The target is mouse interleukin-4: HIHGCDKNHLREIIGILNEVTGEGTPCTEMDVPNVLTATKNTTESELVCRASKVLRIFYLKHGKTPCLKKNSSVLMELQRLFRAFRCLDSSISCTMNESKSTSLKDFLESLKSIMQMDYS

The starting antibody Fv, with heavy (HC) and light (LC) chains each numbered sequentially: VH: QVQLVQSGAEVKKPGASVKVSCKASGYNLLASRINWVRQATGQGLEWMGWMNPESGRTGYAQKFQGRVTMTRNTSISTAYMELSSLRSEDTAVYYCARQPFGTPGSSGPAMDVWGQGTTVTVSS VL: QSVLTQPPSVSAAPGQKVTISCSGSSSNIGRFYVYWYQQLPGTAPKLLIYSDSNRASGIPDRFSGSKSGTSATLGITGLQTGDEADYYCGTLDSSLGYADVFGGGTKLTVL

Predicted starting complex, target first:
């Protein structure tokens, strides 16, 4: 086992991802580190650790952009996603990829794909 | 260089089990899910399930729940699919296919490398 | 029986264009990326298109993919006899517990 999530935790994470990747969700064009699409030999636990570090951004001052402050329901869902994600982040240290940025939308879609493959 | 090499053809009687192996080389087995897909003669592709070699977690198609077990031995970079209670309609070519966790661009993972297939014949 | 519907066969002359459709629903194509696979006779499937429209490594640009709503399309231009194969679309389906599903396949004949 690489994480302490049960099926209910995974279901909640996927539910939040479905909501925040829904068509027309505001504020998802902001840049985030491109940590999920740049590597092809990385294990799932490394990707989960990187994703957790990106999601932590939404608790930081600079991660609460003017768009997100105006659209507080989206910010709250992103913060809820990070809290739900804690069962996956077992305090394993990981090295952030220093590659380029991607959009939040693309990051969340990639994360949804990864998490959906683990659900069942 | 990335390659999945499967075990050889099998002939089985109804009610028996078969275990097909899928050896990965040229990449880290732990960096992908392994999917199993079968194809009966003249028929389409049928997804059976996935297995994550790092965690051992699996997701099986409902049709195969209770009859399929997907496992691995990471020390020899090999994935396995075992199908029990075989019937004549289980006669098919069985493929393994890797599905990397990392995604190119904004896309989800794809089954980008397939094994050569293992023919399983269930004779009545 | 597949939740993804493909025509059973299509044909066209060498040099011409063909399209292969894949019709699904909001629980699959409408939510998830579509992949296309080519299967030459007697061989394993080969990834052609990933994530709706991106060509896999080594796939020539005469192969293209697109998606609109709950339908996806594989386009092949400049048809060659070596393109005779079965073609499958694939995606996830949320109503089936996020199972992978394949279309029934389309046999392409180059006349």
């Amino acid at each position: 086992h690489i994480h302490g999530c049960d099926k209910n935790h995974l279901r909640e994470i996927i539910g939040i991802l479905n909501e925040v990747t829904g068509e027309g969700t505001p504020c998802t064009e902001m840049d985030v580190p491109n940590v999920l699409t740049a590597t092809k030999n990385t294990t799932e636990s490394e990707l989960v650790c990187r994703a957790s570090k990106v999601l932590r951004i939404f608790y930081l001052k600079h991660g609460k952009t003017p768009c997100l402050k105006k659209n507080s329901s989206v910010l709250m869902e992103l913060q809820r996603l990070f809290r739900a994600f804690r069962c996956l982040d077992s305090s394993i240290s990981c090295t952030m990829n220093e590659s380029k940025s991607t959009s939040l939308k693309d990051f969340l879609e990639s994360l949804k794909s990864i998490m959906q493959m683990d659900y069942s | 260089q990335v390659q999945l090499v499967q075990s050889g053809a099998e002939v089985k009687k109804p009610g028996a089990s078969v275990k097909v192996s899928c050896k990965a080389s040229g990449y880290n087995l732990l960096a992908s899910r392994i999917n199993w897909v079968r194809q009966a003669t003249g028929q389409g592709l049928e997804w059976m399930g996935w297995m994550n070699p790092e965690s051992g977690r699996t997701g099986y198609a409902q049709k195969f729940q209770g009859r399929v077990t997907m496992t691995r031995n990471t020390s020899i970079s090999t994935a396995y699919m075992e199908l029990s209670s075989l019937r004549s309609e289980d006669t098919a070519v069985y493929y393994c296919a890797r599905q990397p966790f990392g995604t190119p661009g904004s896309s989800g993972p794809a089954m980008d490398v397939w094994g050569q297939g293992t023919t399983v014949t269930v004779s009545s | 029986q597949s939740v993804l519907t493909q025509p059973p066969s299509v044909s066209a002359a060498p040099g011409q264009k063909v399209t292969i459709s894949c019709s699904g629903s909001s629980s699959n194509i409408g939510r998830f990326y579509v992949y296309w696979y080519q299967q030459l006779p007697g061989t394993a499937p080969k990834l052609l298109i990933y994530s709706d429209s991106n060509r896999a490594s080594g796939i020539p640009d005469r192969f293209s993919g697109s998606k609109s709503g709950t339908s996806a399309t594989l386009g092949i231009t400049g048809l060659q006899t070596g393109d005779e194969a079965d073609y499958y679309c694939g995606t996830l389906d949320s109503s089936l517990g996020y199972a992978d599903v394949f279309g029934g396949g389309t046999k392409l004949t180059v006349l």

All structures and binding outcomes here are computed predictions, not measurements.

## Round 1

The HC takes methionine in place of Glu54 and leucine in place of both Thr58 and Thr103. Glu54 hydrogen-bonds to target Glu44 and Ser45, Thr103 to target Leu36 and Ser110, and Thr58 has no lasting contact. Relative to the starting design, the first incumbent, these changes make the predicted interaction weaker. No reliable pose emerges to show which is responsible.

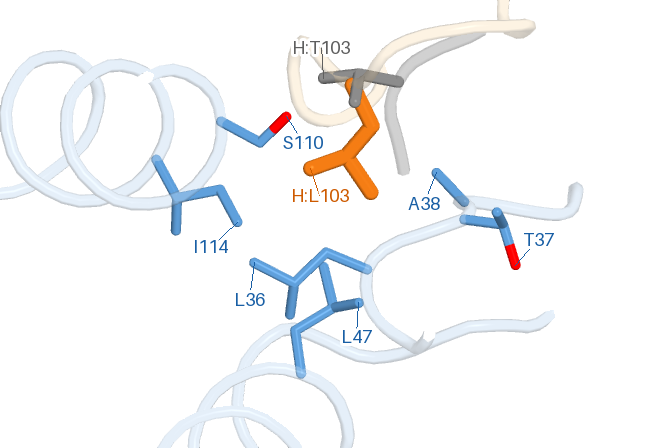
Leucine in place of HC Thr103 near target Leu36 and Ser110, with the old side chain gray, the new one orange and target residues blue. Throughout, dashed lines are the polar contacts of just the one model drawn; the text goes by what most predictions agree on, which may be fewer bonds.

## Round 2

The HC takes serine in place of Ala31, which rests against target Asn41 and Thr42, and glycine in place of Arg33, which holds target Met117 and salt-bridges to Asp118. The takeaway: predicted binding deteriorates. The new contacts are uncertain, though losing the arginine side chain is a plausible cause.

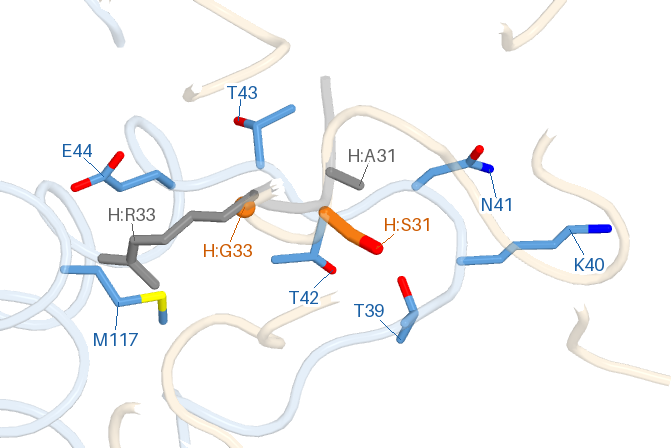
Serine in place of HC Ala31 and glycine in place of HC Arg33, with target Asn41, Thr42 and Met117.

## Round 3

Asparagine goes in place of HC Phe101, whose ring lies against target Glu44 and Leu47. When it enters the incumbent, modelled binding is weakened. The pose is unresolved, but a small polar amide probably cannot replace the ring's broad packing surface.

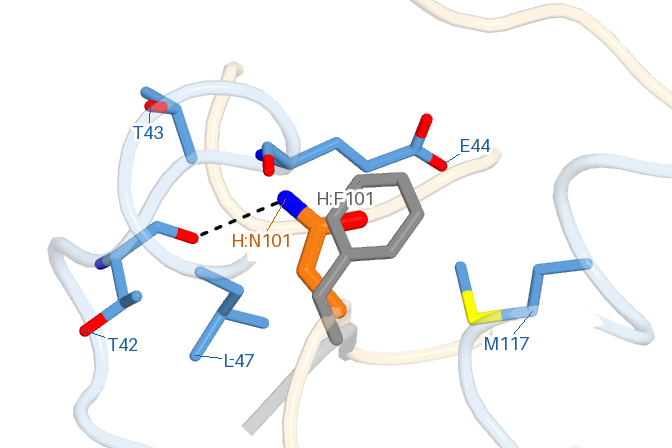
Asparagine in place of HC Phe101, with target Glu44, Leu47 and Met117.

## Round 4

Leucine goes in place of HC Gly105, which grazes target Thr37 and Ser110. The variant's affinity is estimated to be close to that of the incumbent, which stays. Without a dependable pose, it is unclear whether the added bulk reaches the target.

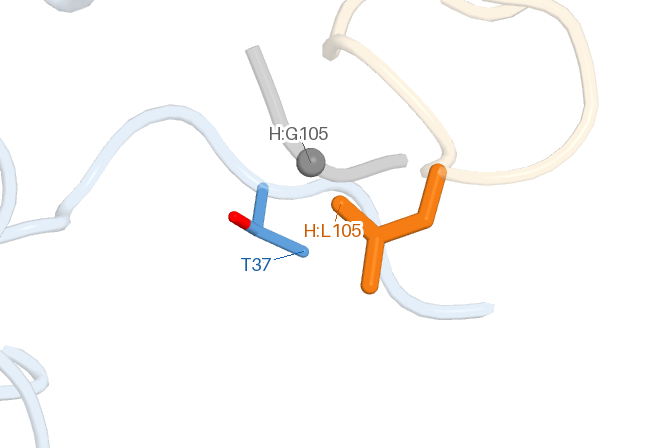
Leucine in place of HC Gly105, with target Thr37.

## Round 5

Asparagine goes in place of HC Glu54, which hydrogen-bonds to target Ser45 and the Glu44 backbone despite the nearby like charge. Once it is introduced, the predicted interaction weakens. The new geometry is uncertain; the carboxylate's value as a hydrogen-bond acceptor probably outweighs any repulsion.

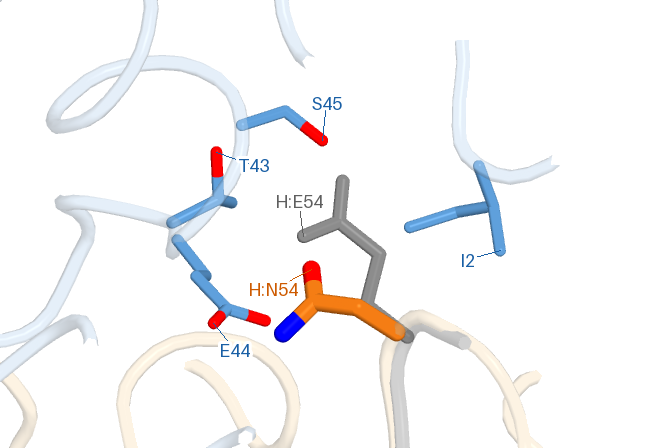
Asparagine in place of HC Glu54, with target Thr43, Glu44 and Ser45.

## Round 6

The HC takes lysine in place of Glu54, glutamine in place of Pro100 and leucine in place of Gly102. Glu54 bonds to target Glu44 and Ser45, Pro100 has no stable partner, and Gly102 skims target Leu36, Thr39 and Leu47. For this binder, the combination is predicted to hinder binding. No pose is trustworthy, but lysine, though opposite in charge to target Glu44, cannot accept glutamate's hydrogen bonds.

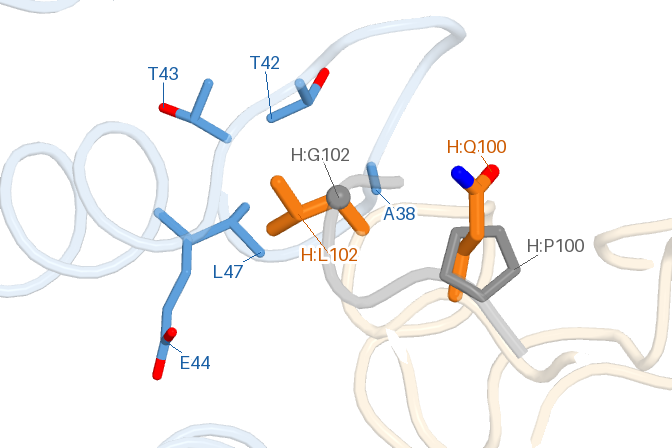
Glutamine in place of HC Pro100 and leucine in place of HC Gly102 near target Glu44 and Leu47, with the old binder overlaid on the new pose.

## Round 7

The HC takes asparagine in place of Trp50, glutamine in place of Thr58 and histidine in place of Gly102. Trp50 packs against target Met117 and Asp118, while the others make little or no contact. Relative to the incumbent, the predicted interaction is neither stronger nor weaker, and the changes are dropped.

The pose shifts: HC Asn50 hydrogen-bonds to target Ser120, while HC His102 bonds to target Ser110 and lies against Ile114. HC Gln58 stays unengaged. These and other new contacts may offset the lost tryptophan packing.

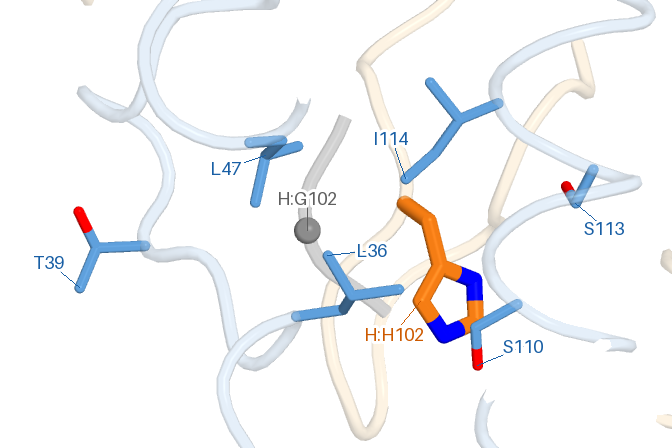
Histidine in place of HC Gly102, with target Ser110 and Ile114.

## Round 8

The HC takes histidine in place of both Glu54 and Gly105, and valine in place of Thr103. Glu54 bonds to target Glu44 and Ser45, Thr103 to target Leu36 and Ser110, and Gly105 makes only glancing contact. The upshot is that computed binding deteriorates. Losing the carboxylate or the hydroxyl could explain this, but no firm pose separates the effects.

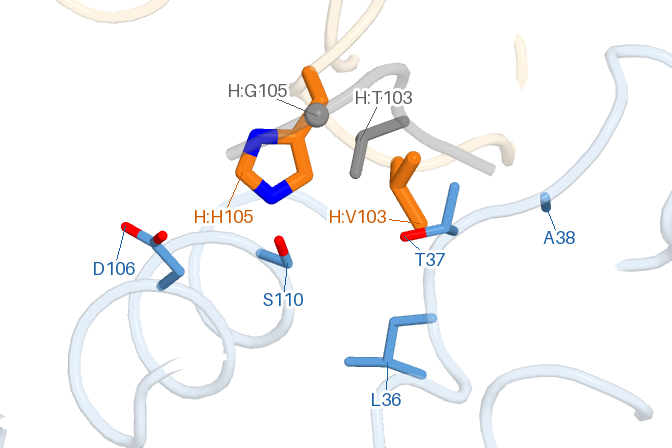
Valine in place of HC Thr103 and histidine in place of HC Gly105, with target Leu36, Thr37 and Ser110.

## Round 9

Leucine goes in place of HC Asn28, which brushes target Asn41 and Thr43, and lysine in place of LC Arg31, which brushes target Asn18. When the pair enters the incumbent, predicted binding is weakened. Such faint contacts do not explain the loss, and the new pose is unreliable.

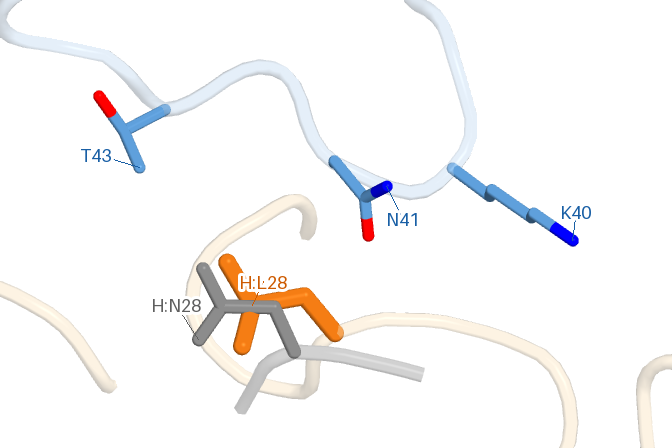
Leucine in place of HC Asn28, with target Lys40, Asn41 and Thr43.

## Round 10

Leucine goes in place of LC Phe32, which packs against target Gln116. This variant's affinity is estimated to be higher than the incumbent's, and it becomes the new incumbent. The leucine hardly reaches Gln116, so added contact does not explain the gain. A smaller side chain may let the neighbouring loops settle better.

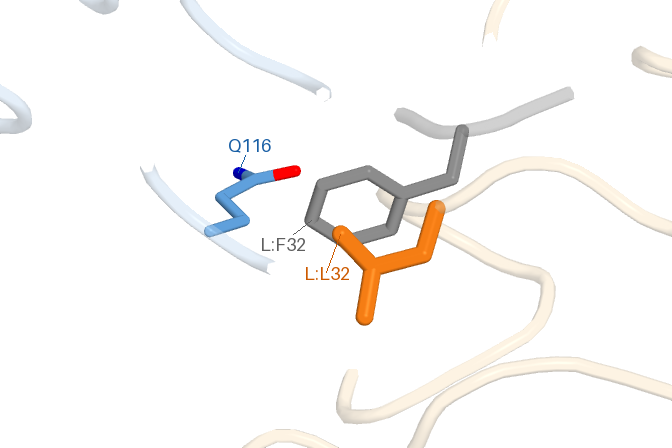
Leucine in place of LC Phe32, with target Gln116.

## Round 11

The HC takes glutamine in place of Asn28, glutamate in place of Arg33 and methionine in place of Glu54. In this incumbent, Asn28 shares a backbone hydrogen bond with target Lys40, Arg33 holds target Met117 and Asp118, and Glu54 engages target Thr43 and Ser45. Once these are introduced, the modelled interaction weakens sharply. The pose is doubtful, but a negative charge facing target Asp118 and the lost bonds to Ser45 could both contribute.

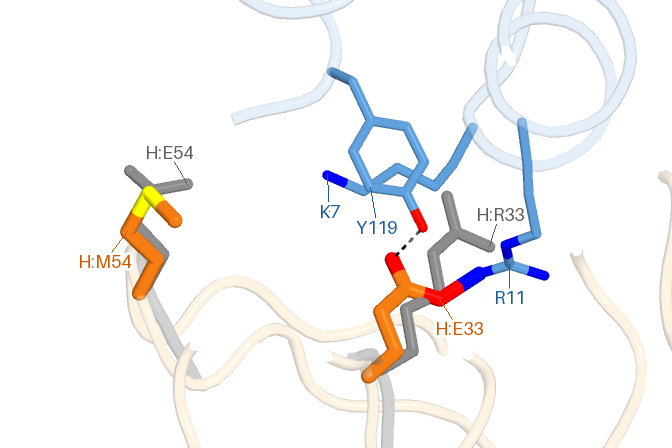
Glutamate in place of HC Arg33 and methionine in place of HC Glu54, with target Lys7, Arg11 and Tyr119 and the old binder overlaid on the new pose.

## Round 12

The HC takes glutamine in place of Asn28, backbone-bonded to target Lys40, and isoleucine in place of Phe101, now against target Thr43 and Glu44. For this binder, the pair is predicted to hinder binding greatly. No clear pose results. A branched side chain may substitute poorly for the flat ring, consistent with round 3, although the glutamine could also matter.

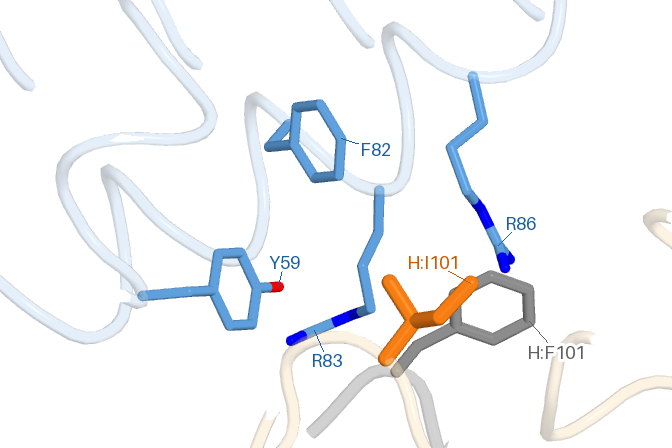
Isoleucine in place of HC Phe101, with target Tyr59, Phe82 and Arg86 and the old binder overlaid on the new pose.

## Round 13

The HC takes threonine in place of Glu54, tyrosine in place of Arg57 and histidine in place of Phe101. Glu54 and Phe101 together cover target Thr43 to Ser45, while Arg57 grazes target His1 and Asp118. Relative to the incumbent, the predicted interaction is far weaker. The new contacts cannot be trusted, but disturbing both residues that grip one stretch is a likely cause.

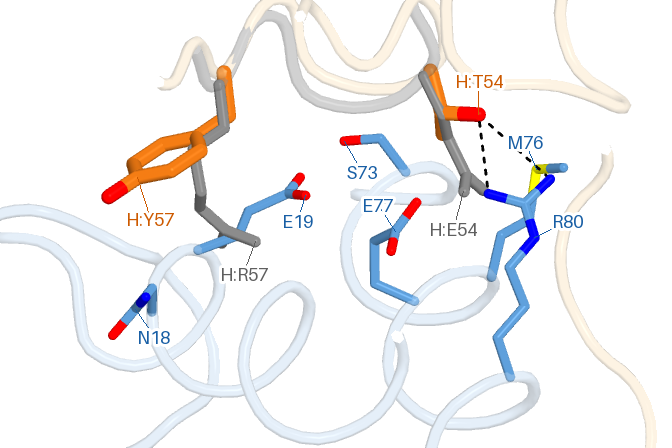
Threonine in place of HC Glu54 and tyrosine in place of HC Arg57, with target Glu19, Glu77 and Arg80 and the old binder overlaid on the new pose.

## Round 14

Glycine goes in place of HC Thr103, now backbone-bonded to target Ala38, and tyrosine in place of LC Gly97, which has no regular contact. The takeaway: predicted binding improves, and both changes carry forward.

HC Gly103 makes backbone hydrogen bonds with target Leu36 and Thr39, and LC Tyr97 rests on target Tyr119. HC Trp50 also meets target Ser120, and HC Ser107 bonds to target Ser113. Glycine's flexibility may help the backbones pair, though neither change is tested alone.

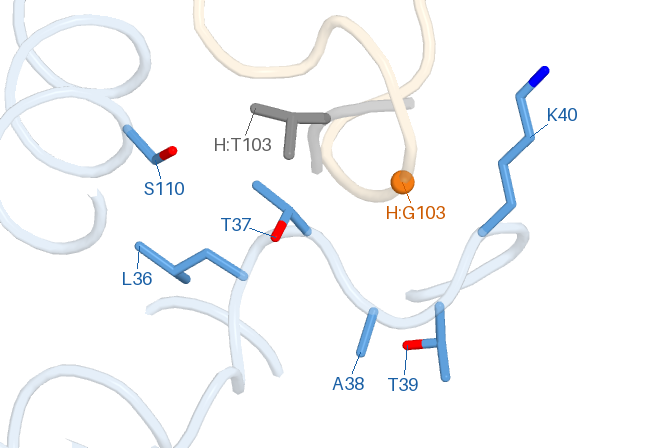
Glycine in place of HC Thr103, with target Leu36, Ala38 and Thr39.

## Round 15

The HC takes proline in place of Gly105, currently without a partner, and alanine in place of Ser107, which has a backbone hydrogen bond to target Ser113. When they are introduced, modelled binding is essentially unchanged, so the incumbent stays.

HC Pro105 packs against target Thr37, Asp106 and Ser110, while HC Ala107 disengages. HC Arg33 loses its salt bridge to target Asp118, and HC Gln99 leaves target Met117. Gains and losses appear to cancel.

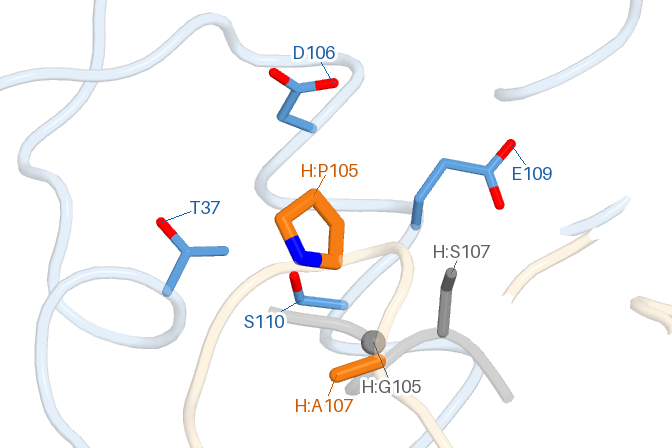
Proline in place of HC Gly105 and alanine in place of HC Ser107 near target Thr37, Asp106 and Ser110, with the old binder overlaid on the new pose.

## Round 16

Aspartate goes in place of HC Gly103, backbone-paired with target Leu36 and Thr39, and glycine returns in place of LC Tyr97, which lies on target Tyr119. The variant's affinity is estimated to be lower than the incumbent's.

HC Asp103 keeps the bond to target Leu36 and touches Thr37 but loses the bond to Thr39, while LC Gly97 only skims target Ser120. HC Trp50 also loses its hold on Ser120. A side chain at HC 103 may hamper backbone pairing, though this round cannot separate the changes.

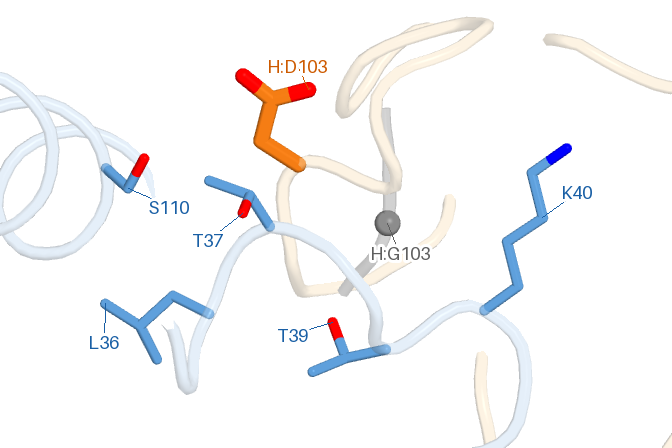
Aspartate in place of HC Gly103, with target Leu36, Thr37 and Thr39.

## Round 17

Proline goes in place of HC Gly105, alanine in place of HC Ser107 and glycine in place of LC Tyr97. Gly105 is unengaged, Ser107 bonds to target Ser113, and Tyr97 contacts target Tyr119. Once all are introduced, the predicted interaction strengthens, giving a new incumbent.

HC Pro105 sits against target Thr37 and Asp106, the other new residues make little contact, and HC Arg33 loses its salt bridge. Only LC Gly97 distinguishes this variant from round 15, so glycine is favored over tyrosine in this setting, perhaps because less bulk lets the proline-bearing loop seat better. That also points to aspartate as the likelier liability in round 16.

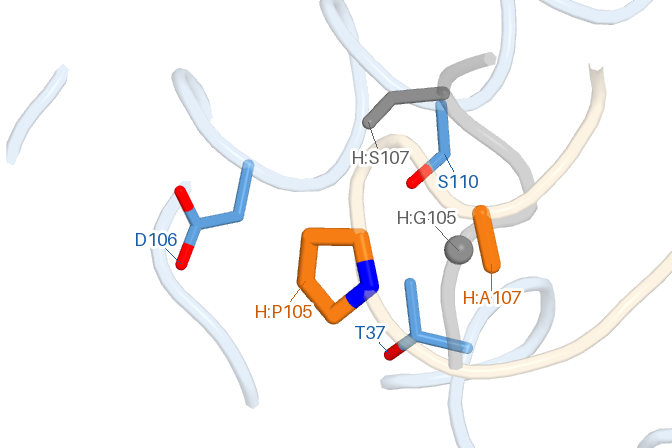
Proline in place of HC Gly105 and alanine in place of HC Ser107 beside target Thr37 and Asp106, with the old binder overlaid on the new pose.

## Round 18

Phenylalanine goes in place of LC Tyr98, which nestles among target Ile14, Gln116, Tyr119 and Ser120. For this binder, the change is predicted to be binding-neutral and is not kept. The ring retains all those partners except Ser120, suggesting that the hydroxyl adds little.

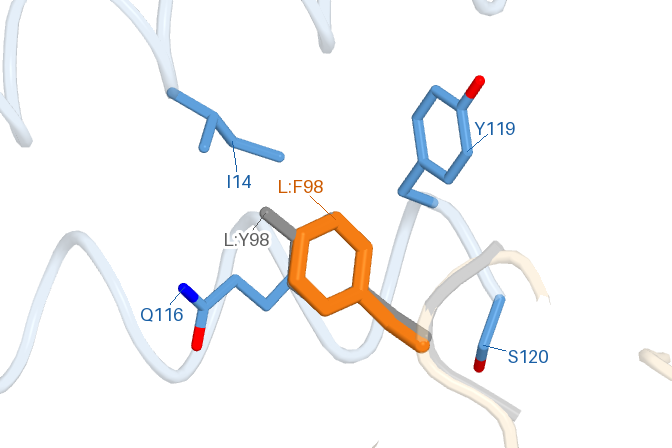
Phenylalanine in place of LC Tyr98, with target Ile14, Gln116, Tyr119 and Ser120.

## Round 19

Lysine goes in place of LC Leu92, which just reaches target Gln116. Relative to the incumbent, it makes the computed interaction weaker. The lysine packs against target Met117, but HC Glu54 loses its bond to target Glu44, and HC Gly103 its bond to target Thr39. A charge beside the nonpolar methionine may unsettle the wider interface.

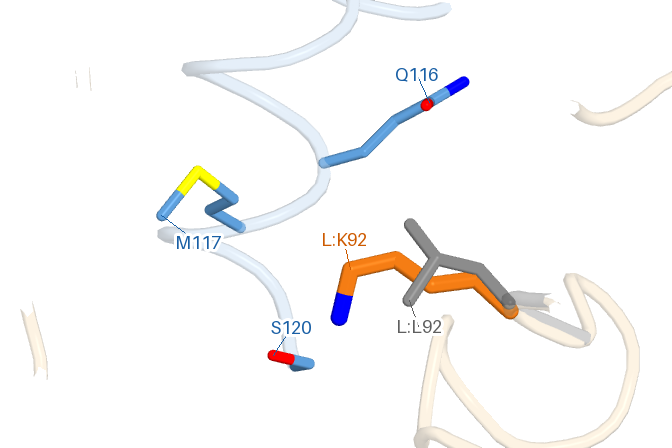
Lysine in place of LC Leu92, with target Gln116, Met117 and Ser120.

## The resulting design

The best design comes from round 17: VH: QVQLVQSGAEVKKPGASVKVSCKASGYNLLASRINWVRQATGQGLEWMGWMNPESGRTGYAQKFQGRVTMTRNTSISTAYMELSSLRSEDTAVYYCARQPFGGPPSAGPAMDVWGQGTTVTVSS VL: QSVLTQPPSVSAAPGQKVTISCSGSSSNIGRLYVYWYQQLPGTAPKLLIYSDSNRASGIPDRFSGSKSGTSATLGITGLQTGDEADYYCGTLDSSLGYADVFGGGTKLTVL

It carries leucine in place of LC Phe32, glycine in place of HC Thr103, proline in place of HC Gly105 and alanine in place of HC Ser107. Its predicted binding is far better than the starting design's, with moderate confidence in the modelled interface.

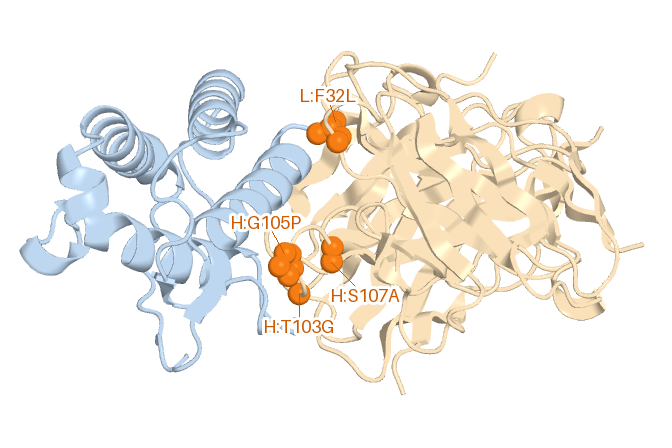
The final complex, with the target pale blue, the binder pale orange and side chains that differ from the start as orange spheres.

## What the target wants

The predictions favor a hydrogen-bond-accepting glutamate at HC 54, facing target Glu44 and Ser45, and a phenylalanine ring at HC 101, against target Glu44 and Met117. Every variant that replaces either fares worse, including asparagine alone at each. HC Ala31 and Asn52 support this grip along target Asn41 to Glu44, and HC Asp112 pairs with target Lys40.

Near the target's C-terminus, the models favor HC Arg33 on target Met117, although its salt bridge appears dispensable, and an aromatic ring at LC 98, with or without a hydroxyl. Along target Leu36 to Thr39, they favor glycine at HC 103 for backbone pairing and proline at HC 105 for packing, the latter together with HC Ala107 and LC Gly97.

The predictions argue against lysine at LC 92, and prefer leucine to phenylalanine at LC 32 and, beside the revised HC loop, glycine to tyrosine at LC 97. At these LC positions, more contact with the target does not mean better predicted binding.